A proline on a strand of the target, a type II toxin-antitoxin system PemK/MazF family toxin from Bacteroidota, sat at the centre of this site, between a loop and an acidic helix. The binder was a 114-residue nanobody, numbered here sequentially rather than by an antibody scheme.

Target sequence: MVINQYDVALVSSEPTAGGDVRPPRPCVIISPNEMNRQVDTLVVAPMTVTSKSYPSRVPVRSNGHTGWVVLDQIRTVDRQQVSQVLGRLSQDETDEIKQVIKELFVD

Starting nanobody: QVQLVESGGGLVQAEGSLRLSCLVSGDTSSIALLGWYRQAPGKQREFVARILSDDYTLYADSVRGRFTISKDNSKKTLYLQMGSLQPEDTAVYYCRLYDGNAYWGQGTQVTVSS

Folding the sequences together gives this model.
Amino acid sequence: MVINQYDVALVSSEPTAGGDVRPPRPCVIISPNEMNRQVDTLVVAPMTVTSKSYPSRVPVRSNGHTGWVVLDQIRTVDRQQVSQVLGRLSQDETDEIKQVIKELFVD
Amino acid sequence: QVQLVESGGGLVQAEGSLRLSCLVSGDTSSIALLGWYRQAPGKQREFVARILSDDYTLYADSVRGRFTISKDNSKKTLYLQMGSLQPEDTAVYYCRLYDGNAYWGQGTQVTVSS
């Protein structure tokens, strides 16, 4: 399975302490393609359907519904946790994510 | 059909002030993010300021303390109050709305002479 930066992918979480299996959730691939192709870990930001408007969160459109990329919850996942690539973000959405990453972590 | 029209640019001497306005028309989302960007000749467009729906504001380091972003929802207008202007603030200033799609105005020229 080819996984590219700014793909939207279904990512499994680890089971909870009670052994519950939570459904996979959509995440955006943040890690660069050099990492995505060579290393067994990916860096992802989760998506949610509802959110307050925080500086670290980016609205995106998914099937005509508004979702949020949650850049304050960037984390690593194992490549094997990705079950499906659902699609890619648009250029406008990726440009906004890049700008927010710059504002939070670089500038 | 979102449209953004900037105004208020012009020529000003260093240490001067200007107030930019951006009239927002058309059908906008309640989650729309409004902001100002600028582009100096030969450079890439850069972030200046952003205002969120709950009036939280964010500024580029280069303008923090000198510029103030605000909005008037009844007039559908975004403002940028620019103070202590320096020649390096010379640029075309763009109003931007983002709601999953990015919408840009045509820009207004600000020129700061020394």

Every structure and outcome below was computed, and none was measured. Each variant was compared with the reference, the best design up to that point, and its replacements were carried forward only where stated.

## Variant 1: I31L, L52K, G100D

In CDR1, I31 lay against target P59, T66 and W68. L52 in CDR2 covered target S53, Y54 and P55, and G100 in CDR3 skimmed the surface around target R61. The predicted outcome for engagement of the target was a large loss. No reliable binding arrangement emerged, and the blame could not be apportioned.

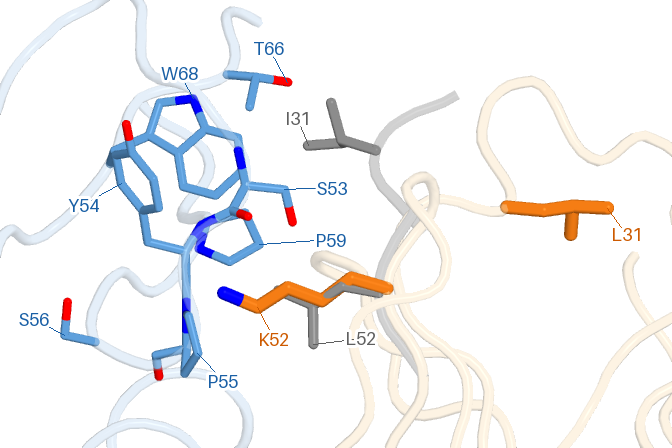
L52K and I31L on the earlier pose, near target S53 to S56, P59, T66 and W68, with old side chains gray, new ones orange and target residues blue. Dashes in these pictures mark polar contacts in a single prediction; some don't hold up in repeat predictions, and the text doesn't count them.

## Variant 2: I31T

This replacement put a hydroxyl where isoleucine had met target P59, T66 and W68. The prediction was reduced binding. The complex became uncertain, probably because a smaller, more polar side chain suited that largely nonpolar patch less well.

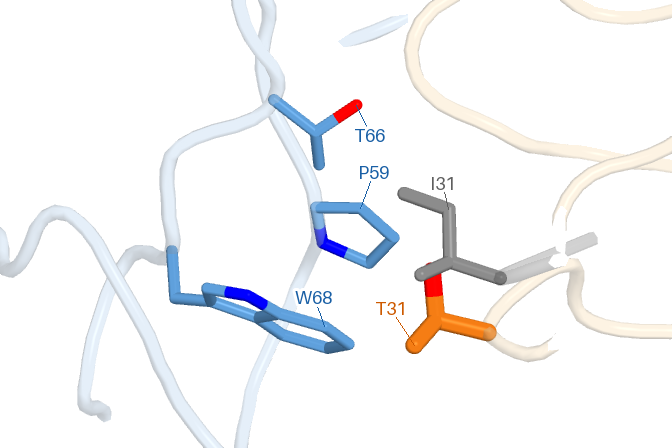
I31T beside target P59, T66 and W68.

## Variant 3: Y98F

Y98 in CDR3 lay between target V58 and P59 on the strand and E93 and E96 on the helix, hydrogen bonding to the P59 backbone. Carrying Y98F, the nanobody was predicted to be a much weaker binder than the reference. It could not be placed reliably, suggesting that this interface depended on the hydroxyl that phenylalanine lacks.

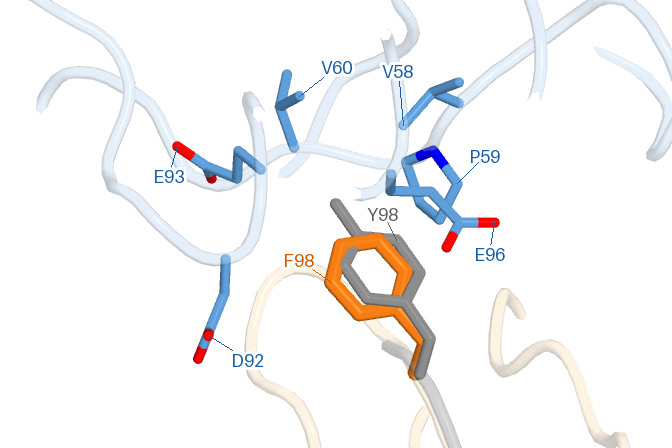
Y98F among target V58, P59, E93 and E96.

## Variant 4: Y56L

The ring of Y56 in CDR2 had rested on target P55. With leucine there, modelled binding worsened. The pose was unsettled, and a branched side chain may cover proline less well than a flat aromatic face does.

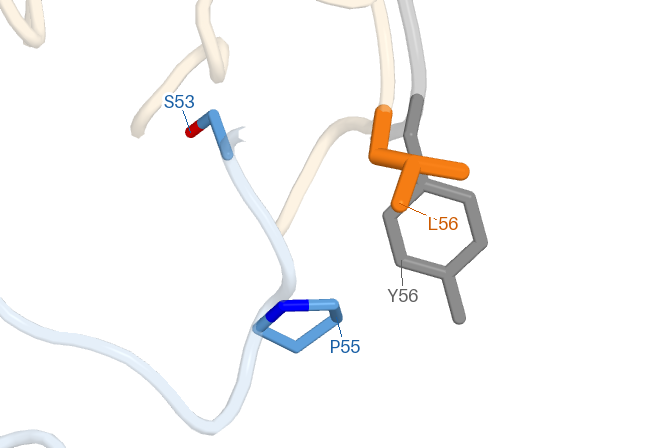
Y56L beside target S53 and P55.

## Variant 5: L58Y

L58 in CDR2 leaned on target E103. The computed outcome of tyrosine there was an improvement, and this variant became the reference. Y58 kept that contact and hydrogen bonded to target D107, so its longer reach and polar tip probably helped. Binder R50 also gained packing against target E103, while framework F47 lost it.

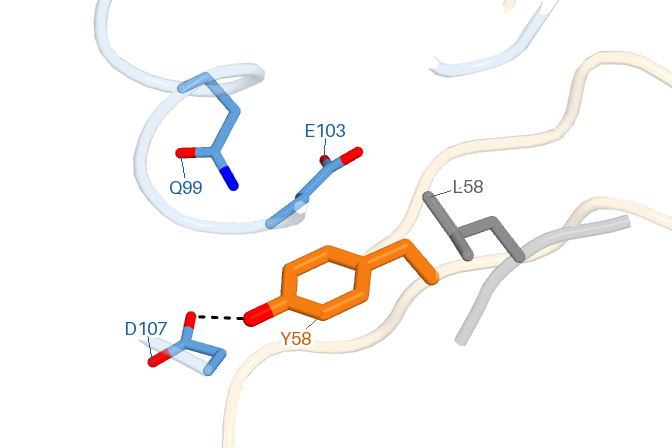
L58Y with target Q99, E103 and D107.

## Variant 6: Y98F

In the new reference, Y98 still bonded to the target P59 backbone and also touched target D92. Removing its hydroxyl was predicted to reduce binding. Again there was no dependable pose, so Y58 apparently could not make up for the missing bond.

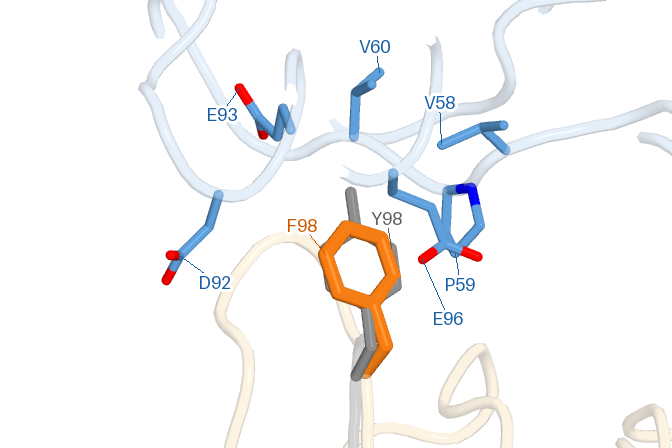
Y98F with target V58, P59, D92, E93 and E96.

## Variant 7: I31A

This replacement cut back the isoleucine that spanned target P59, T66 and W68. With alanine, the nanobody was expected to bind more weakly than the reference. A31 reached only W68, which, taken with I31T, suggested a need for hydrophobic bulk.

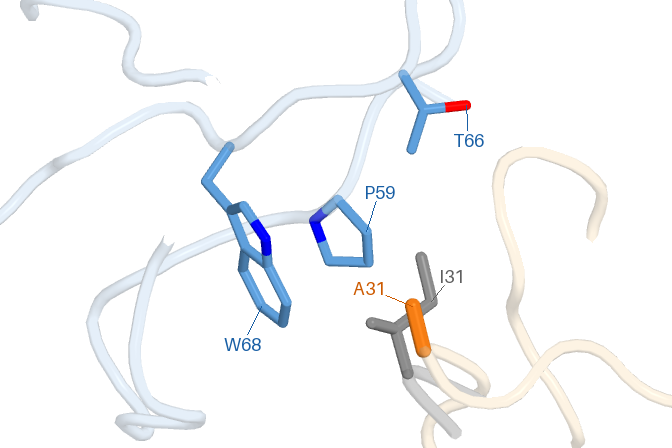
I31A facing target P59, T66 and W68.

## Variant 8: R50K, Y98H, A102P

R50 formed salt bridges with target E96 and E103, Y98 lay against target P59, and the A102 backbone bonded to target D92. Predicted binding worsened sharply. No convincing complex formed. Lysine's shorter reach, histidine's smaller ring and proline's missing amide hydrogen were all plausible causes.

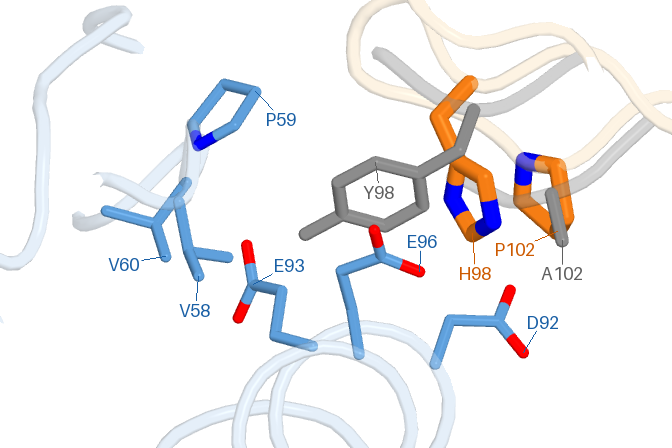
Y98H and A102P on the earlier pose, near target P59, D92, E93 and E96.

## Variant 9: D99N

D99 in CDR3 held target R61 through a salt bridge and a backbone hydrogen bond. The modelled result of asparagine there was a loss. The binder's placement became doubtful, and since the shape hardly changed, the missing charge was the likely reason.

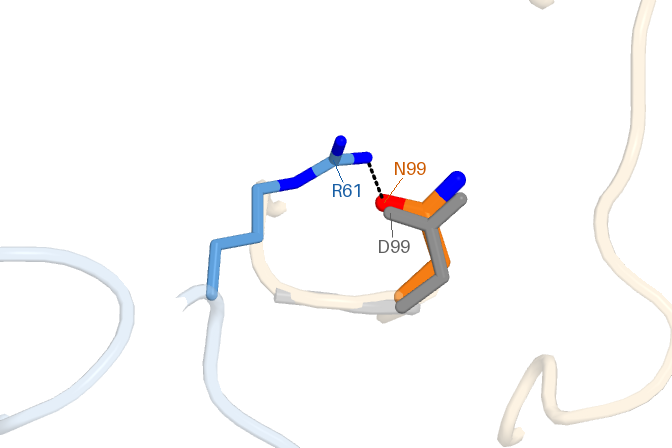
D99N opposite target R61.

## Variant 10: G100P

G100 made only glancing contact with the target, around P59, R61 and E93. Proline was predicted to reduce binding greatly. No clear pose remained. Such light contacts did not explain the loss, but CDR3 may need a backbone conformation that proline forbids.

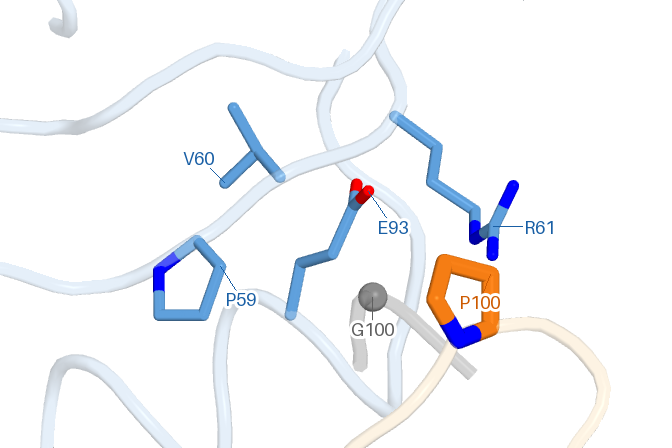
G100P on the earlier pose, near target P59, V60, R61 and E93.

## Variant 11: L33K

L33 in CDR1 sat against target P59. Carrying lysine, the nanobody was predicted to be a stronger binder, and it became the reference. K33 traded that contact for a hydrogen bond to the target R57 backbone, while binder R50 gained contact with target Q99. A long donor reaching a backbone carbonyl plausibly explained the gain.

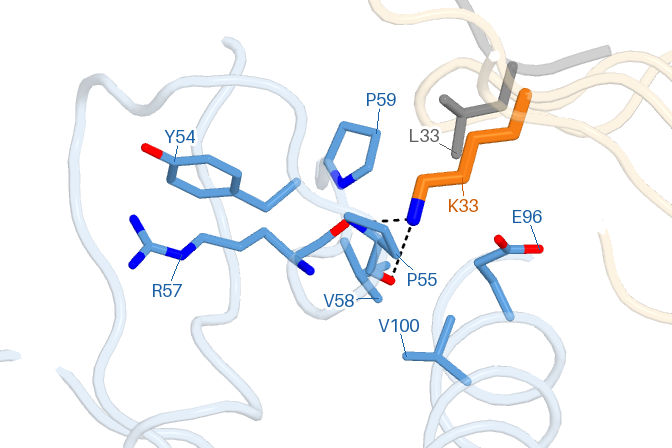
L33K near target P55, R57, P59 and E96.

## Variant 12: L52Q, R96K, Y98D

L52 touched target P55, binder R96 paired with target E96, and Y98 filled the space between strand and helix. Computed binding became far worse. The interface was left undefined. Aspartate beside the acidic helix could have been repelled, although its effect was not isolated.

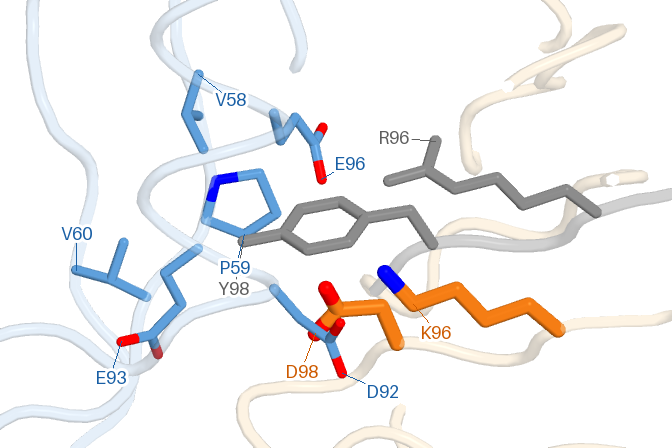
Y98D and R96K with target P59, D92, E93 and E96.

## Variant 13: R50A, Y56R, D99T

R50 bridged target E96 and E103, Y56 covered target P55, and D99 only brushed target P59 and R61 in this reference. The predicted effect on engagement was a large loss. No trustworthy pose appeared, perhaps because salt bridges and an aromatic contact were removed together.

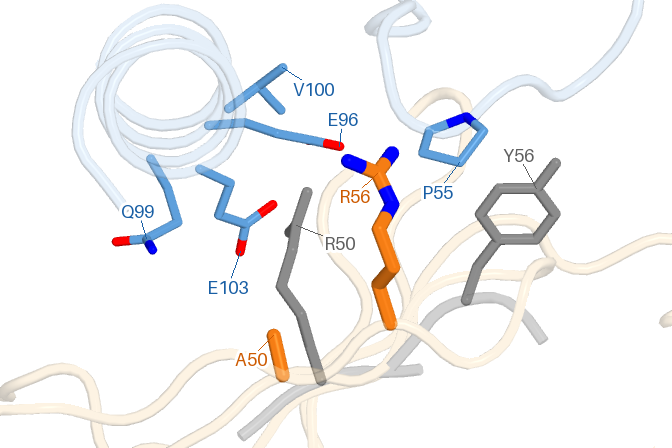
R50A and Y56R with target P55, E96, Q99 and E103.

## Variant 14: D99Y, G100S, Y103R

These CDR3 positions all grazed the target around R61. Replacing them was predicted to cut binding severely. The model could not settle on a complex, and the slight original contacts offered little explanation.

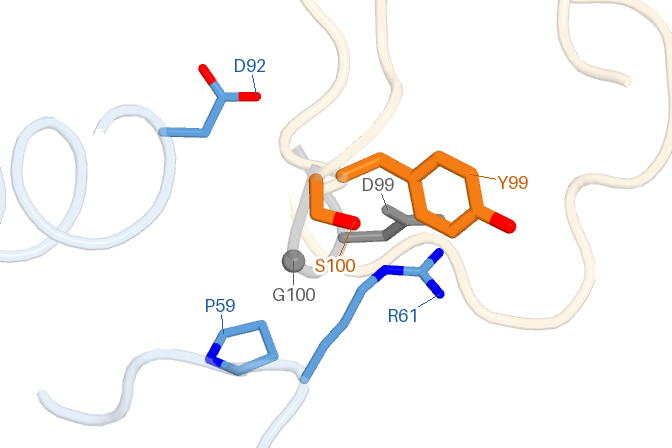
G100S and D99Y on the earlier pose, near target P59, R61 and D92.

## Variant 15: K33H, R50S, L52Y

K33 bonded to the target R57 backbone, R50 paired with target E96 and E103, and L52 met target P55. This variant was expected to bind far more weakly than the reference. It nevertheless made new hydrogen bonds: H33 to target E96, S50 and Y52 to target E103, and binder S53 to target S53. Neutral bonds may have been poor substitutes for positive charge facing the acidic helix.

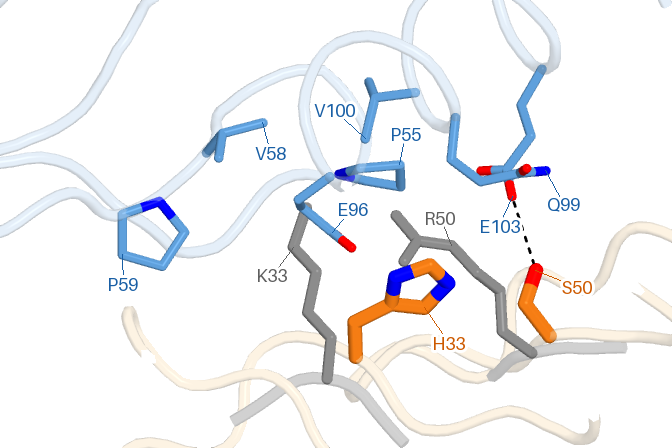
K33H and R50S near target P59, E96, Q99 and E103.

## Variant 16: L52M, Y56F, A102H

L52 and Y56 shared target P55, while A102 nestled against target D92 and bonded to it through the backbone. Modelled binding worsened greatly. The pose was unresolved. Crowding by histidine was one possibility, inseparable from the CDR2 changes.

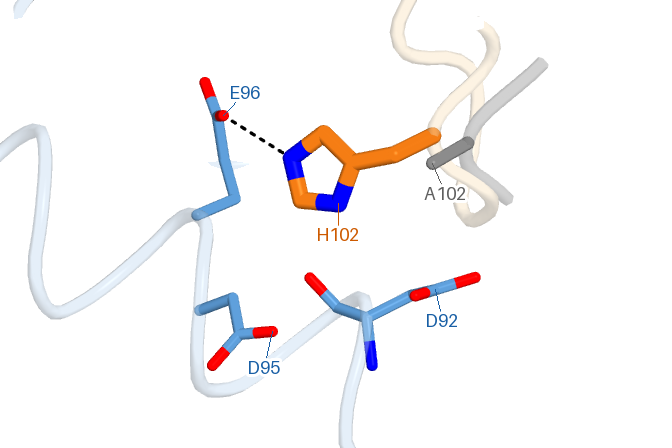
A102H beside target D92, D95 and E96.

## Variant 17: K33L, L52R, Y98F

K33 and Y98 bonded to the target backbone at R57 and P59 respectively, and L52 touched target P55. The predicted outcome was a large improvement, making this the reference.

R52 lay along target S53 to P55, hydrogen bonding to S53 and to the backbone of Y54, P55 and R57. Binder D54 also bonded to the target S53 backbone. The restored L33 met target P59 and E96, and F98 kept the tyrosine's packing, though R50 and Y58 lost some of theirs. The new loop network may have made the K33 and Y98 bonds dispensable, but no replacement was tested alone on this background, so the gain belonged to the set.

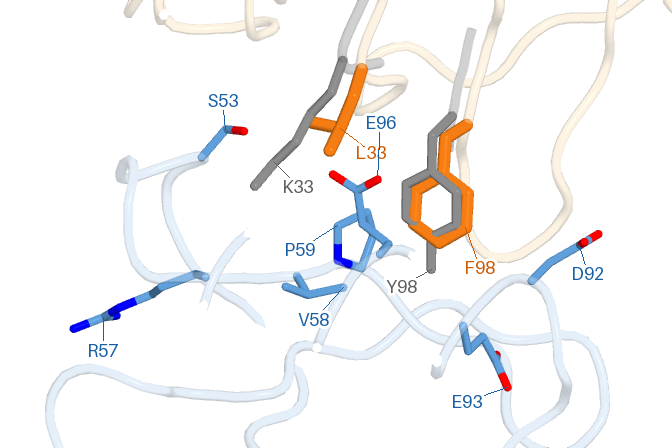
Y98F and K33L with target R57, V58, P59, E93 and E96.

## Variant 18: R52E, Y58N, D99L

R52 gripped the target loop, Y58 bonded to target D107, and D99 again paired with target R61. The prediction was much reduced binding. No credible pose survived. Glutamate cannot donate to backbone carbonyls, asparagine is short and leucine is uncharged, so any of them could have contributed.

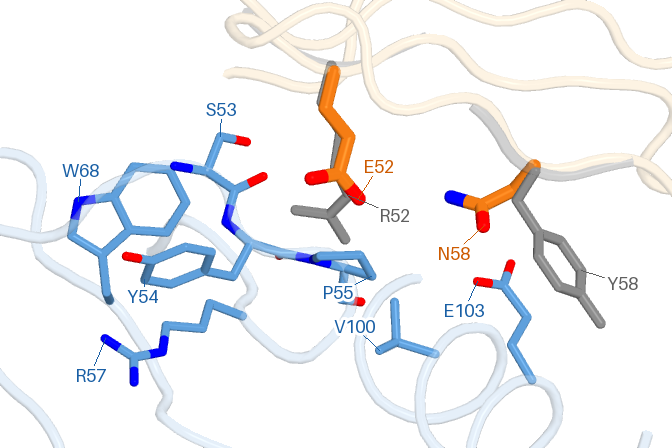
R52E and Y58N on the earlier pose, near target S53 to P55, R57 and E103.

## Variant 19: R52V, G100E, N101A

R52 bonded along the target backbone, while G100 and N101 lightly met target R61 and D92. Carrying these replacements, the nanobody was predicted to be a far weaker binder. Its placement was uncertain, possibly reflecting lost loop bonds, an added acid near target D92 and E93, or both.

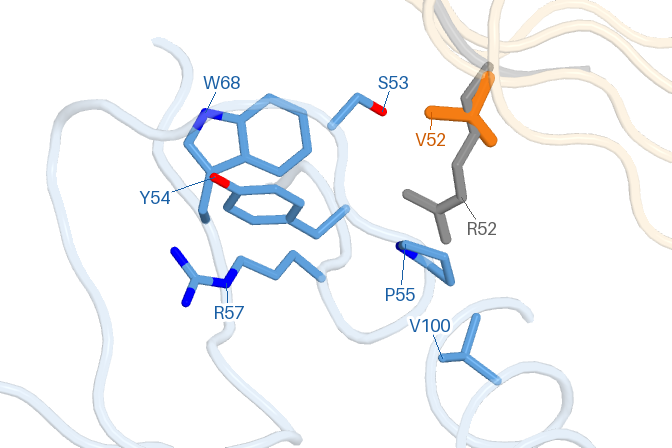
R52V on the earlier pose, near target S53, Y54, P55 and R57.

## What the target favored

The best design was variant 17, which differed from the start by L52R, L58Y and Y98F. It had a confidently modelled interface and far better predicted binding.

Final nanobody: QVQLVESGGGLVQAEGSLRLSCLVSGDTSSIALLGWYRQAPGKQREFVARIRSDDYTYYADSVRGRFTISKDNSKKTLYLQMGSLQPEDTAVYYCRLFDGNAYWGQGTQVTVSS

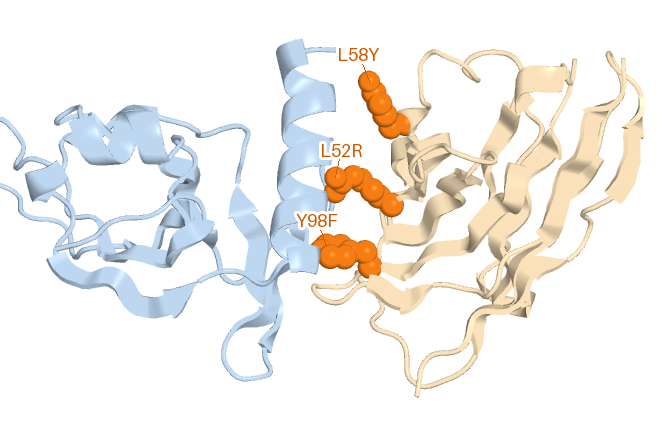
The final complex, with the target pale blue, the binder pale orange and side chains that differ from the start as orange spheres.

The predictions favored hydrophobic cover around target P59, with isoleucine at binder position 31 and an aromatic ring at 98. Phenylalanine served at 98 only in the design with R52; elsewhere tyrosine did better. Position 33 held leucine in that design, though lysine was preferred alongside L52. Along the target loop, the favored combination offered a long hydrogen bond donor, R52, and an aromatic face, Y56.

Facing the target's acidic residues, the best model kept binder R50 and R96 for salt bridges, Y58 to reach target D107, and a small A102 against target D92. Binder D99 answered target R61. The predictions argued against shrinking position 31, removing the ring at 56, neutralizing 99 or putting proline at 100. Less certainly, since the evidence came from combined replacements, they also argued against giving up the arginines or adding acids near the helix.